Reading side-chain replacements in a nanobody against a putative phosphoserine phosphatase

The nanobody covers a helical face of putative phosphoserine phosphatase 2 from the Parcubacteria group. Exposed valine and isoleucine side chains form a small hydrophobic patch among asparagines and charged residues, and the site extends to nearby loops and both ends of the chain. All structures and binding effects here are computed predictions, not laboratory measurements.

Target sequence: MSIYLLRHGETIYQTEKKGLIYPLKESIESIGLTLNGRKMIEAVIPKIREASIDIIYASDFKRTRETAEIISKELKIECVFTDQLRDVNLGVYQGKPKELFYADCPNFLKDFNTRPLGGESLNDVKIRMVNFINNLDNTKNSLIISHGEPLWLLFNPDENGKKENYISLGEFRKL

Starting nanobody: DVQLVESGGGLVQPGGSLRLSCAASESVNRIGIDAWYRQGPGEQRELVAVIFSTGSTVYADSVKGRFTISRDNAKNMVYLLMSNLRPEDTAVYYCNRGNVQPWGQGTQVTVSS

The two are predicted to dock like this:
């Protein structure tokens, strides 16, 4: 059994809306992949095929649903969608500029217990991601489709204010 | 097949301490993550403590400051030191060693006066 990770493809939040935090409702309902985001995912399919994935688990945000659907359709793999794989919930900062968030929460990347009002700490996310991994069927090769911070946290990064060894958009990585 | 055996549970009074142990039949830590879970009566199994291959630890809010997870790689053991125990800590405690399945039988911890 092996566990593989994939970060969703490009959305307008990497281009036209760069610097903004995703709004929560629109992430569920409307914010999907750009055309380039779709091509990005299609390009990684040969690597994913070689891993002999048995099942896909994906965050239920549109950007991760669309990423999962491209792969599932091409490779004929079952998908299960879950809110347990969602991006970090930054609470009152959803939809706001990232600059505002880090100005208000300057220790967010230096102390993973920092919890924005109405949101999650990075340790909260680490816990739910580890819990998800620990409850996977260990007889199957699983592909986990999620977001930057949740996937990055599974590699136990240092609490040093930097996002070292972060997972890139459309990056396929073995856990 | 790797088998997990939890031990060290028992009956303690509130404020007491226990040290749980998790033995594995062989070393299997493919993803470098070991954990303790607990399951109270009528409850879902809940993750309470995690230790990564680097030695870094994360705790559920309900146990922060009271529980300590540790690992001894030479003995192939993971431990949970529980201090200042409360009645709500009453549960069967299970370890997880790198997503090893099946789960062990667990060890019962009962905190009662």

Numbering runs sequentially along each chain and follows no antibody scheme. Replacements are always in the binder, and each variant is built on and compared with the reference, the best design so far.

The first variant is Val58Thr+Tyr59Leu, in CDR2. Val58 rests against target Asn123, Lys126 and Ile127, while Tyr59 only grazes Ile127. The variant is predicted to bind far worse. No reliable pose emerges, though a hydroxyl at position 58 may suit the nonpolar contact poorly.

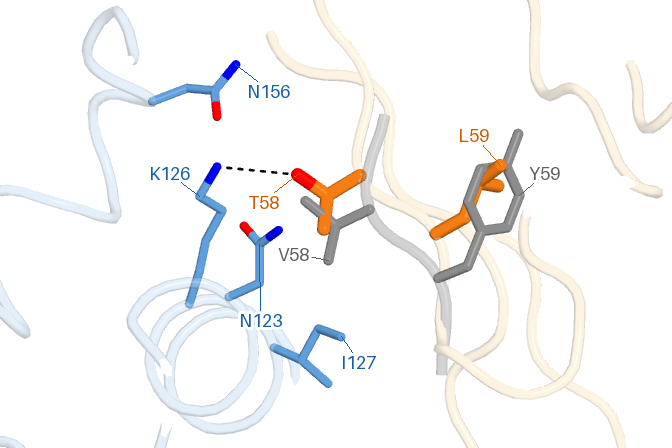
Val58Thr+Tyr59Leu near target Asn123, Lys126 and Ile127, with old side chains gray, new ones orange and target residues blue. Throughout, dashed lines are the polar contacts of just the one model drawn; the text goes by what most predictions agree on, which may be fewer bonds.

Gln101Asn shortens a CDR3 side chain that hydrogen-bonds to the backbone of target Leu136 and lies against Asn138. This is predicted to diminish binding greatly. The complex cannot be modelled with confidence, but since the amide is retained, reach probably matters.

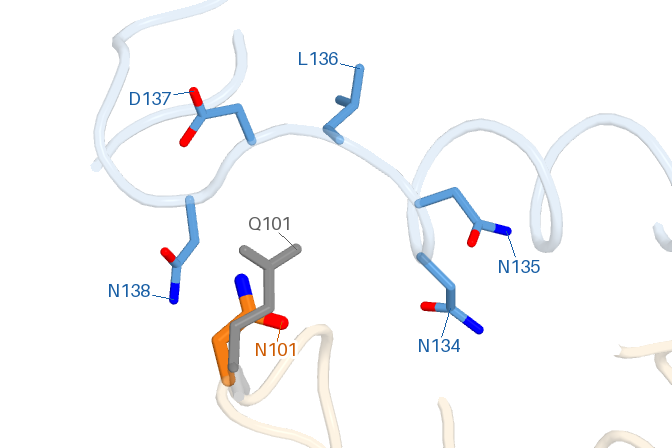
Gln101Asn beside target Leu136 and Asn138.

Ile33Arg+Ser56Asp+Gln101Leu alters every CDR. Ile33 touches target Val130, Ser56 hydrogen-bonds to target Asn156, and Gln101 holds the Leu136 backbone. Predicted binding is much worse. There is no trustworthy pose, and either a charge against valine or the lost glutamine amide could be responsible.

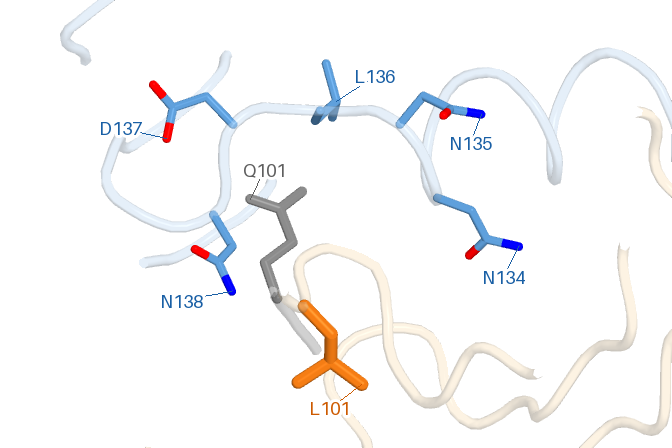
Gln101Leu, laid onto the earlier design's pose, near target Leu136 and Asn138.

In Ser56Asn+Tyr59Phe+Asn99His, the CDR2 residues beside target Asn156 and Ile127 change along with CDR3's Asn99, which contacts target Met1 and Asn134 and bonds to Leu136 and Asn138. The variant is predicted to bind worse. His99 adds packing and a bond to the target's Ile133 backbone, while Asn56 touches Asn156 without bonding. Added contacts evidently need not mean a better fit.

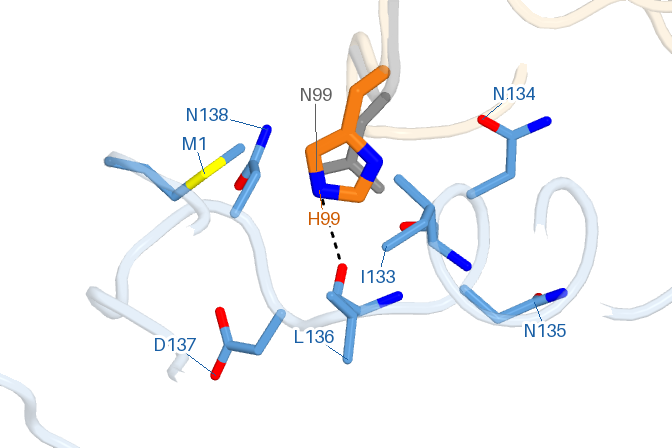
Asn99His among target Met1, Ile133, Asn134, Leu136 and Asn138.

Phe52Trp enlarges a CDR2 ring lying on target Lys126, Val130 and Asn156. It is predicted to boost binding and becomes the reference. Tryptophan keeps that packing and hydrogen-bonds to the backbone of target Leu154. Its ring NH, which phenylalanine lacks, is the likely advantage.

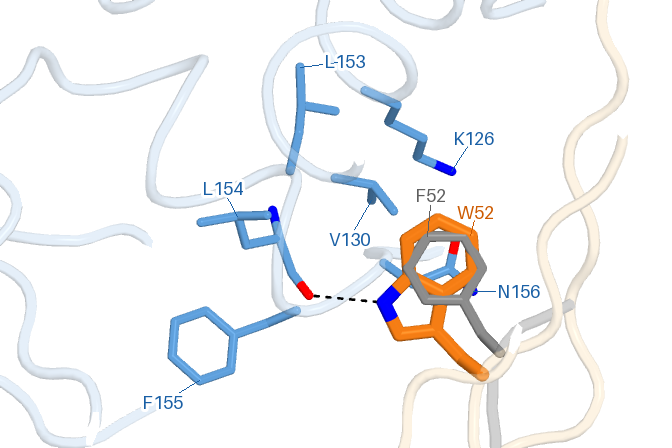
Phe52Trp with target Lys126, Val130, Leu154 and Asn156.

Next comes Ile31Leu+Tyr59His+Gln101Asn. Ile31, in CDR1, leans on target Leu175, Tyr59 skims Ile127, and Gln101 meets Leu136 and Asn138. The combination is predicted to bind far worse. Leu31 shifts to target Ile3, and Trp52 loses its backbone bond. Asn101 keeps glutamine's contacts here, so although it was costly alone, the blame cannot be assigned.

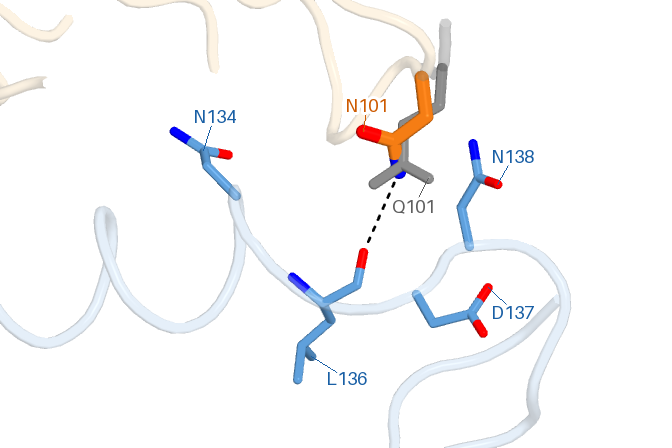
Gln101Asn near target Asn134, Leu136 and Asn138.

Trp52Thr+Ser56Ile+Tyr59Arg replaces the ring over target Val130, the hydroxyl bonded to Asn156 and the tyrosine near Ile127. It is predicted to diminish binding sharply. No dependable pose results, plausibly because threonine cannot cover the surface that tryptophan does.

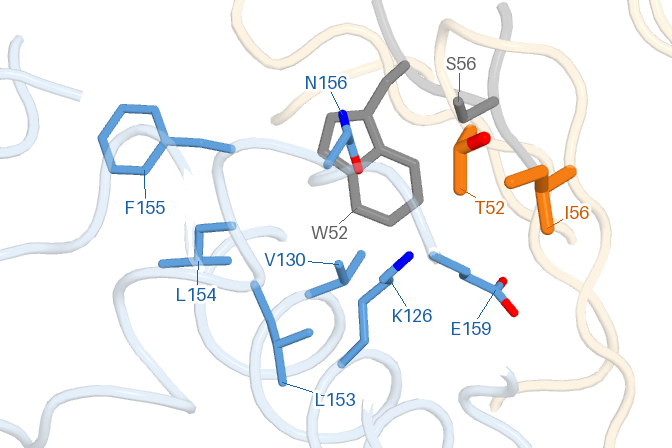
Trp52Thr+Ser56Ile near target Val130, Leu154 and Asn156.

Ile33Val trims a carbon from the CDR1 side chain on target Val130. This variant is predicted to bind worse. Val33 hardly reaches Val130, the binder's Leu47 loses contact with it too, and Trp52's backbone bond disappears. Isoleucine's bulk seems to help seat its neighbours.

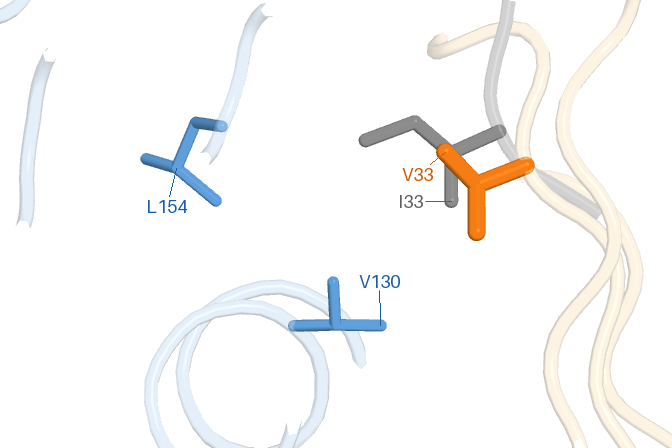
Ile33Val with target Val130 and Leu154.

Val58Ile+Tyr59Phe+Gln101Asp changes the pair near target Ile127 and the glutamine bonded to Leu136. Binding is predicted to be far worse. The pose is uncertain, but aspartate cannot donate a hydrogen bond to a backbone carbonyl, and isoleucine might crowd the helix.

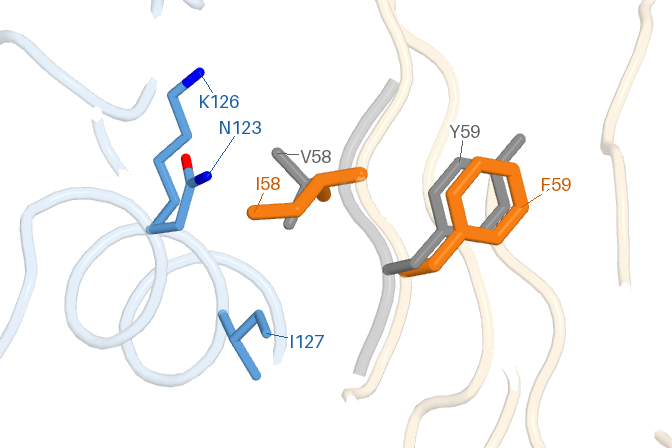
Val58Ile+Tyr59Phe beside target Asn123, Lys126 and Ile127.

Trp52Phe+Val100Ile+Gln101Arg replaces the residues bonded to the backbone at target Leu154 and Leu136, plus a CDR3 valine that brushes Asn138. Together they are predicted to diminish binding greatly. Phe52 loses the Leu154 bond, Ile100 stays peripheral, and Arg101 bonds to the backbone of target Asn134 instead. Giving up the original bonds probably contributes.

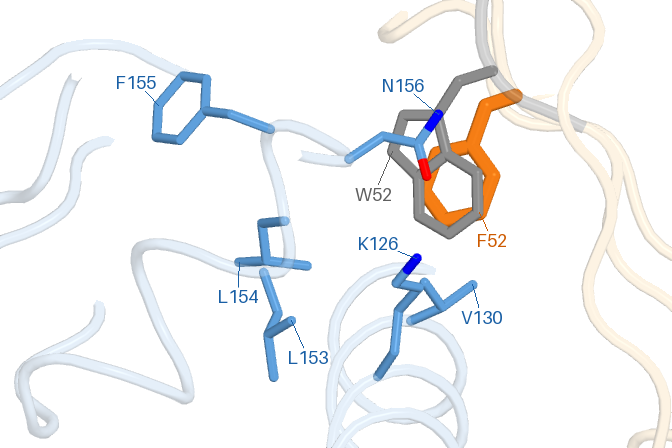
Trp52Phe with target Lys126, Val130, Leu154 and Asn156.

With Ser56Thr+Val58Asn, the serine bonded to target Asn156 and the valine against Asn123, Lys126 and Ile127 both change. The pair is predicted to bind worse. Thr56 keeps its bond and Asn58 bonds to Asn123 and Lys126, but position 58 leaves Ile127 and Trp52 loses its backbone bond. The new polar contacts apparently fail to compensate.

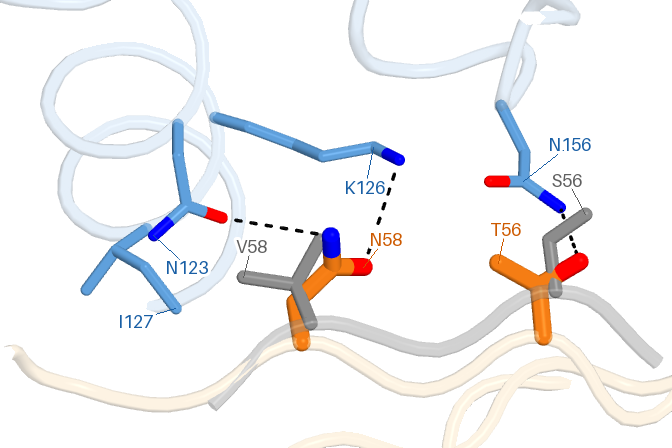
Ser56Thr+Val58Asn near target Asn123, Lys126, Ile127 and Asn156.

Ile31Glu+Asn99Met swaps the isoleucine on target Leu175 and an asparagine that, in this reference, bonds to the backbone of target Ile133, Asn134 and Leu136. The prediction is for much worse binding. Without a credible pose, the suspects are a charge on a hydrophobic patch and the missing amide.

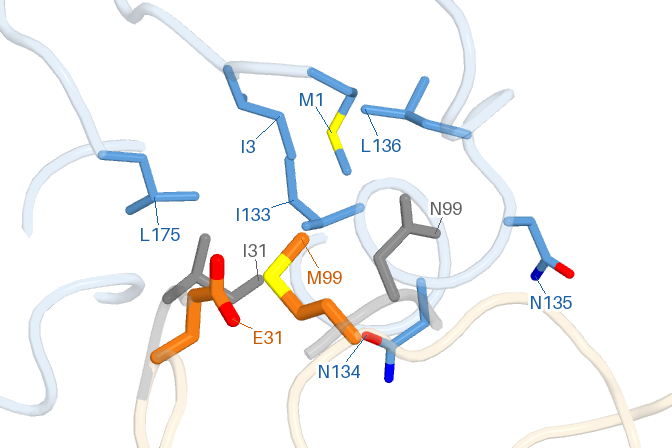
Ile31Glu+Asn99Met near target Ile133, Asn134, Leu136 and Leu175.

Trp52Pro+Ser56Val changes CDR2 residues that both meet target Asn156. It is predicted to bind far worse. Pro52 touches only Asn156, and Val56 makes no hydrogen bond. Losing the ring's cover over target Lys126 and Val130 is a likely cost.

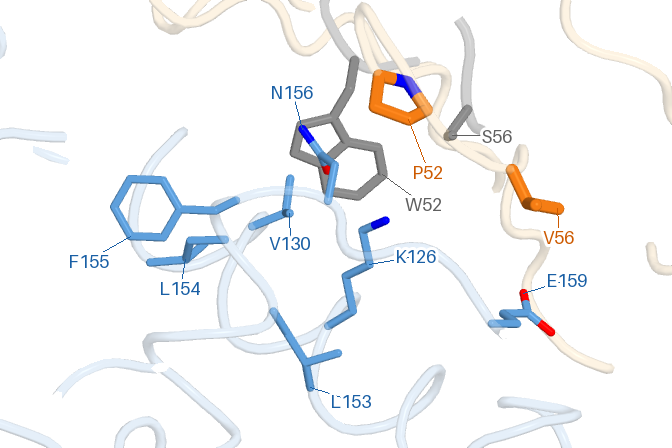
Trp52Pro+Ser56Val among target Lys126, Val130, Asn156 and Glu159.

Ile31Phe+Thr57Asp replaces the isoleucine on target Leu175 and a CDR2 threonine with no lasting target contact. The variant is predicted to bind better and becomes the reference. Phe31 spans target Met1, Ile3 and Leu175, although the binder's Asn99 gives up its bonds to Ile133 and Asn134. Asp57 stays off the target, so the ring is the likelier cause, though it is not tested alone.

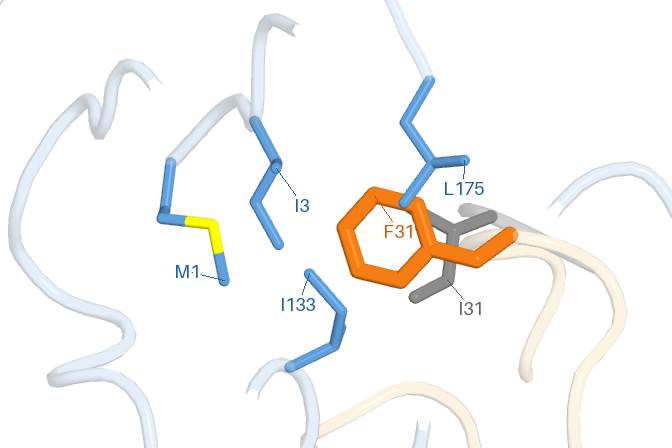
Ile31Phe with target Met1, Ile3 and Leu175.

Phe31Ser puts a small polar group in place of the ring on that cluster. This is predicted to diminish binding greatly. Serine scarcely reaches target Leu175, which supports the value of hydrophobic bulk here.

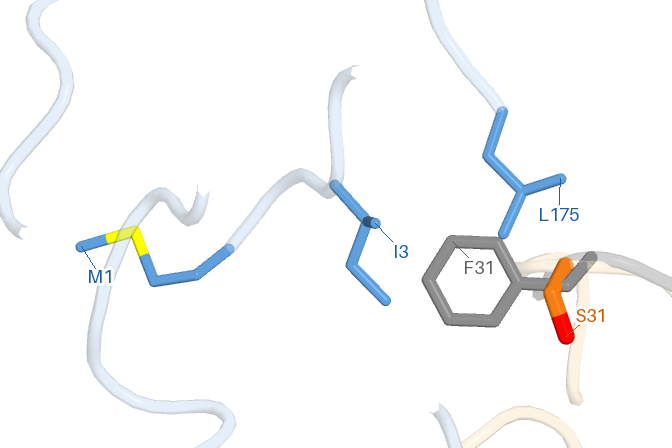
Phe31Ser with target Met1, Ile3 and Leu175.

In Arg30Gln+Val50Ile+Tyr59Met, CDR1's Arg30 lightly touches target Met1 and Asn138, CDR2's Val50 sits on Val130, and Tyr59 grazes Ile127. Predicted binding is essentially unchanged, so the reference stays. Ile50 extends to target Ile127 while Gln30 and Met59 remain marginal, suggesting that the added packing is minor or offset.

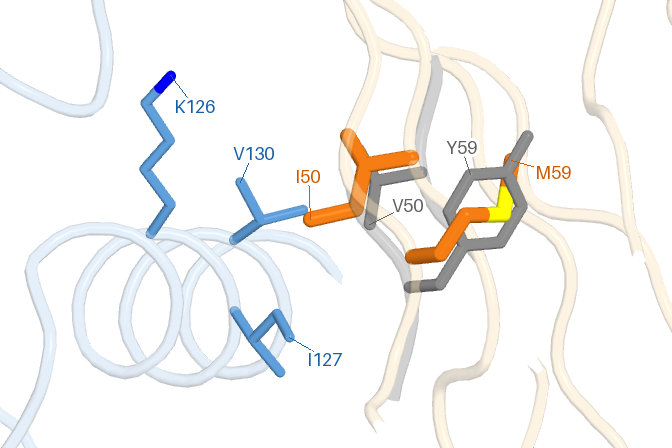
Val50Ile+Tyr59Met near target Ile127 and Val130.

Val50Ile+Ser56Gly+Tyr59His again changes the residues by target Val130 and Ile127, and removes the serine side chain bonded to Asn156. It is predicted to boost binding and becomes the reference. Ile50 touches Ile127 and Val130, His59 stays peripheral, and the backbone of binder Gly55 now bonds to Asn156. Glycine at 56 may let the loop adjust, but no replacement can be credited separately.

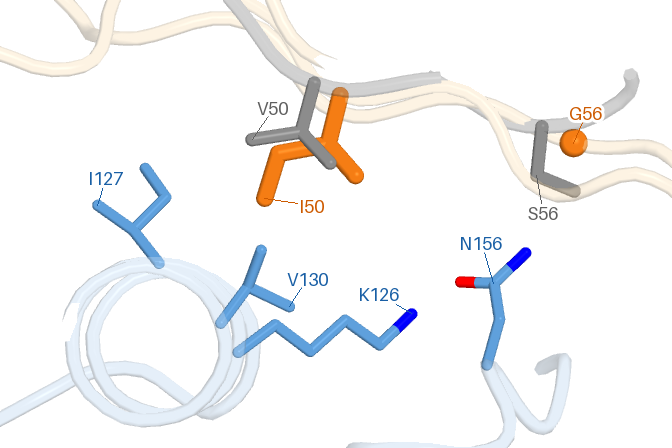
Val50Ile+Ser56Gly near target Ile127, Val130 and Asn156.

The best design overall carries Ile31Phe+Val50Ile+Phe52Trp+Ser56Gly+Thr57Asp+Tyr59His. It is predicted to bind far better than the start, with a confidently modelled interface.

Final nanobody: DVQLVESGGGLVQPGGSLRLSCAASESVNRFGIDAWYRQGPGEQRELVAIIWSTGGDVHADSVKGRFTISRDNAKNMVYLLMSNLRPEDTAVYYCNRGNVQPWGQGTQVTVSS

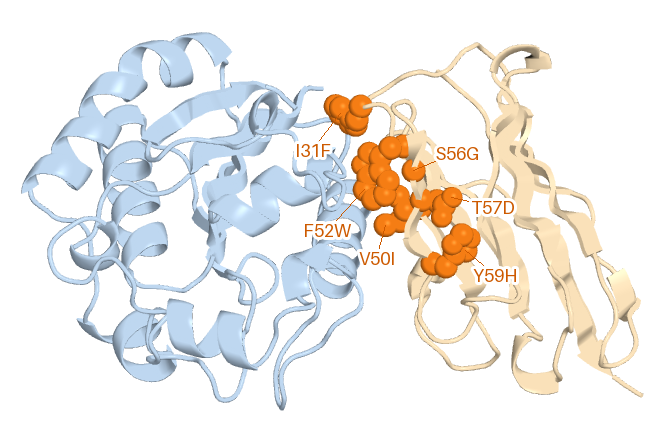
The whole final complex, with the target pale blue, the binder pale orange and side chains that differ from the start as orange spheres.

Against this target, the predictions favor a hydrophobic centre: binder Ile33, Leu47, Ile50 and Val58 over the target's Ile127 and Val130 patch, with Trp52 adding both packing and a bond to the Leu154 backbone. They also favor an aromatic ring at binder position 31, against target Met1, Ile3 and Leu175.

Around that centre, they favor keeping binder Asn99 and Gln101, whose amides bond to the target backbone at Leu136. Framework Tyr37 bonds to target Asn131 and Asn134, and framework Asp61 pairs with target Arg115, though neither was varied. Glycine fits at binder position 56 in the final combination, while 57 and 59 make little direct contact. The changes to avoid are shrinking positions 31, 33 or 52, putting polar or charged groups on the hydrophobic patches, and replacing Gln101, which accompanies far worse predicted binding in every variant that does so.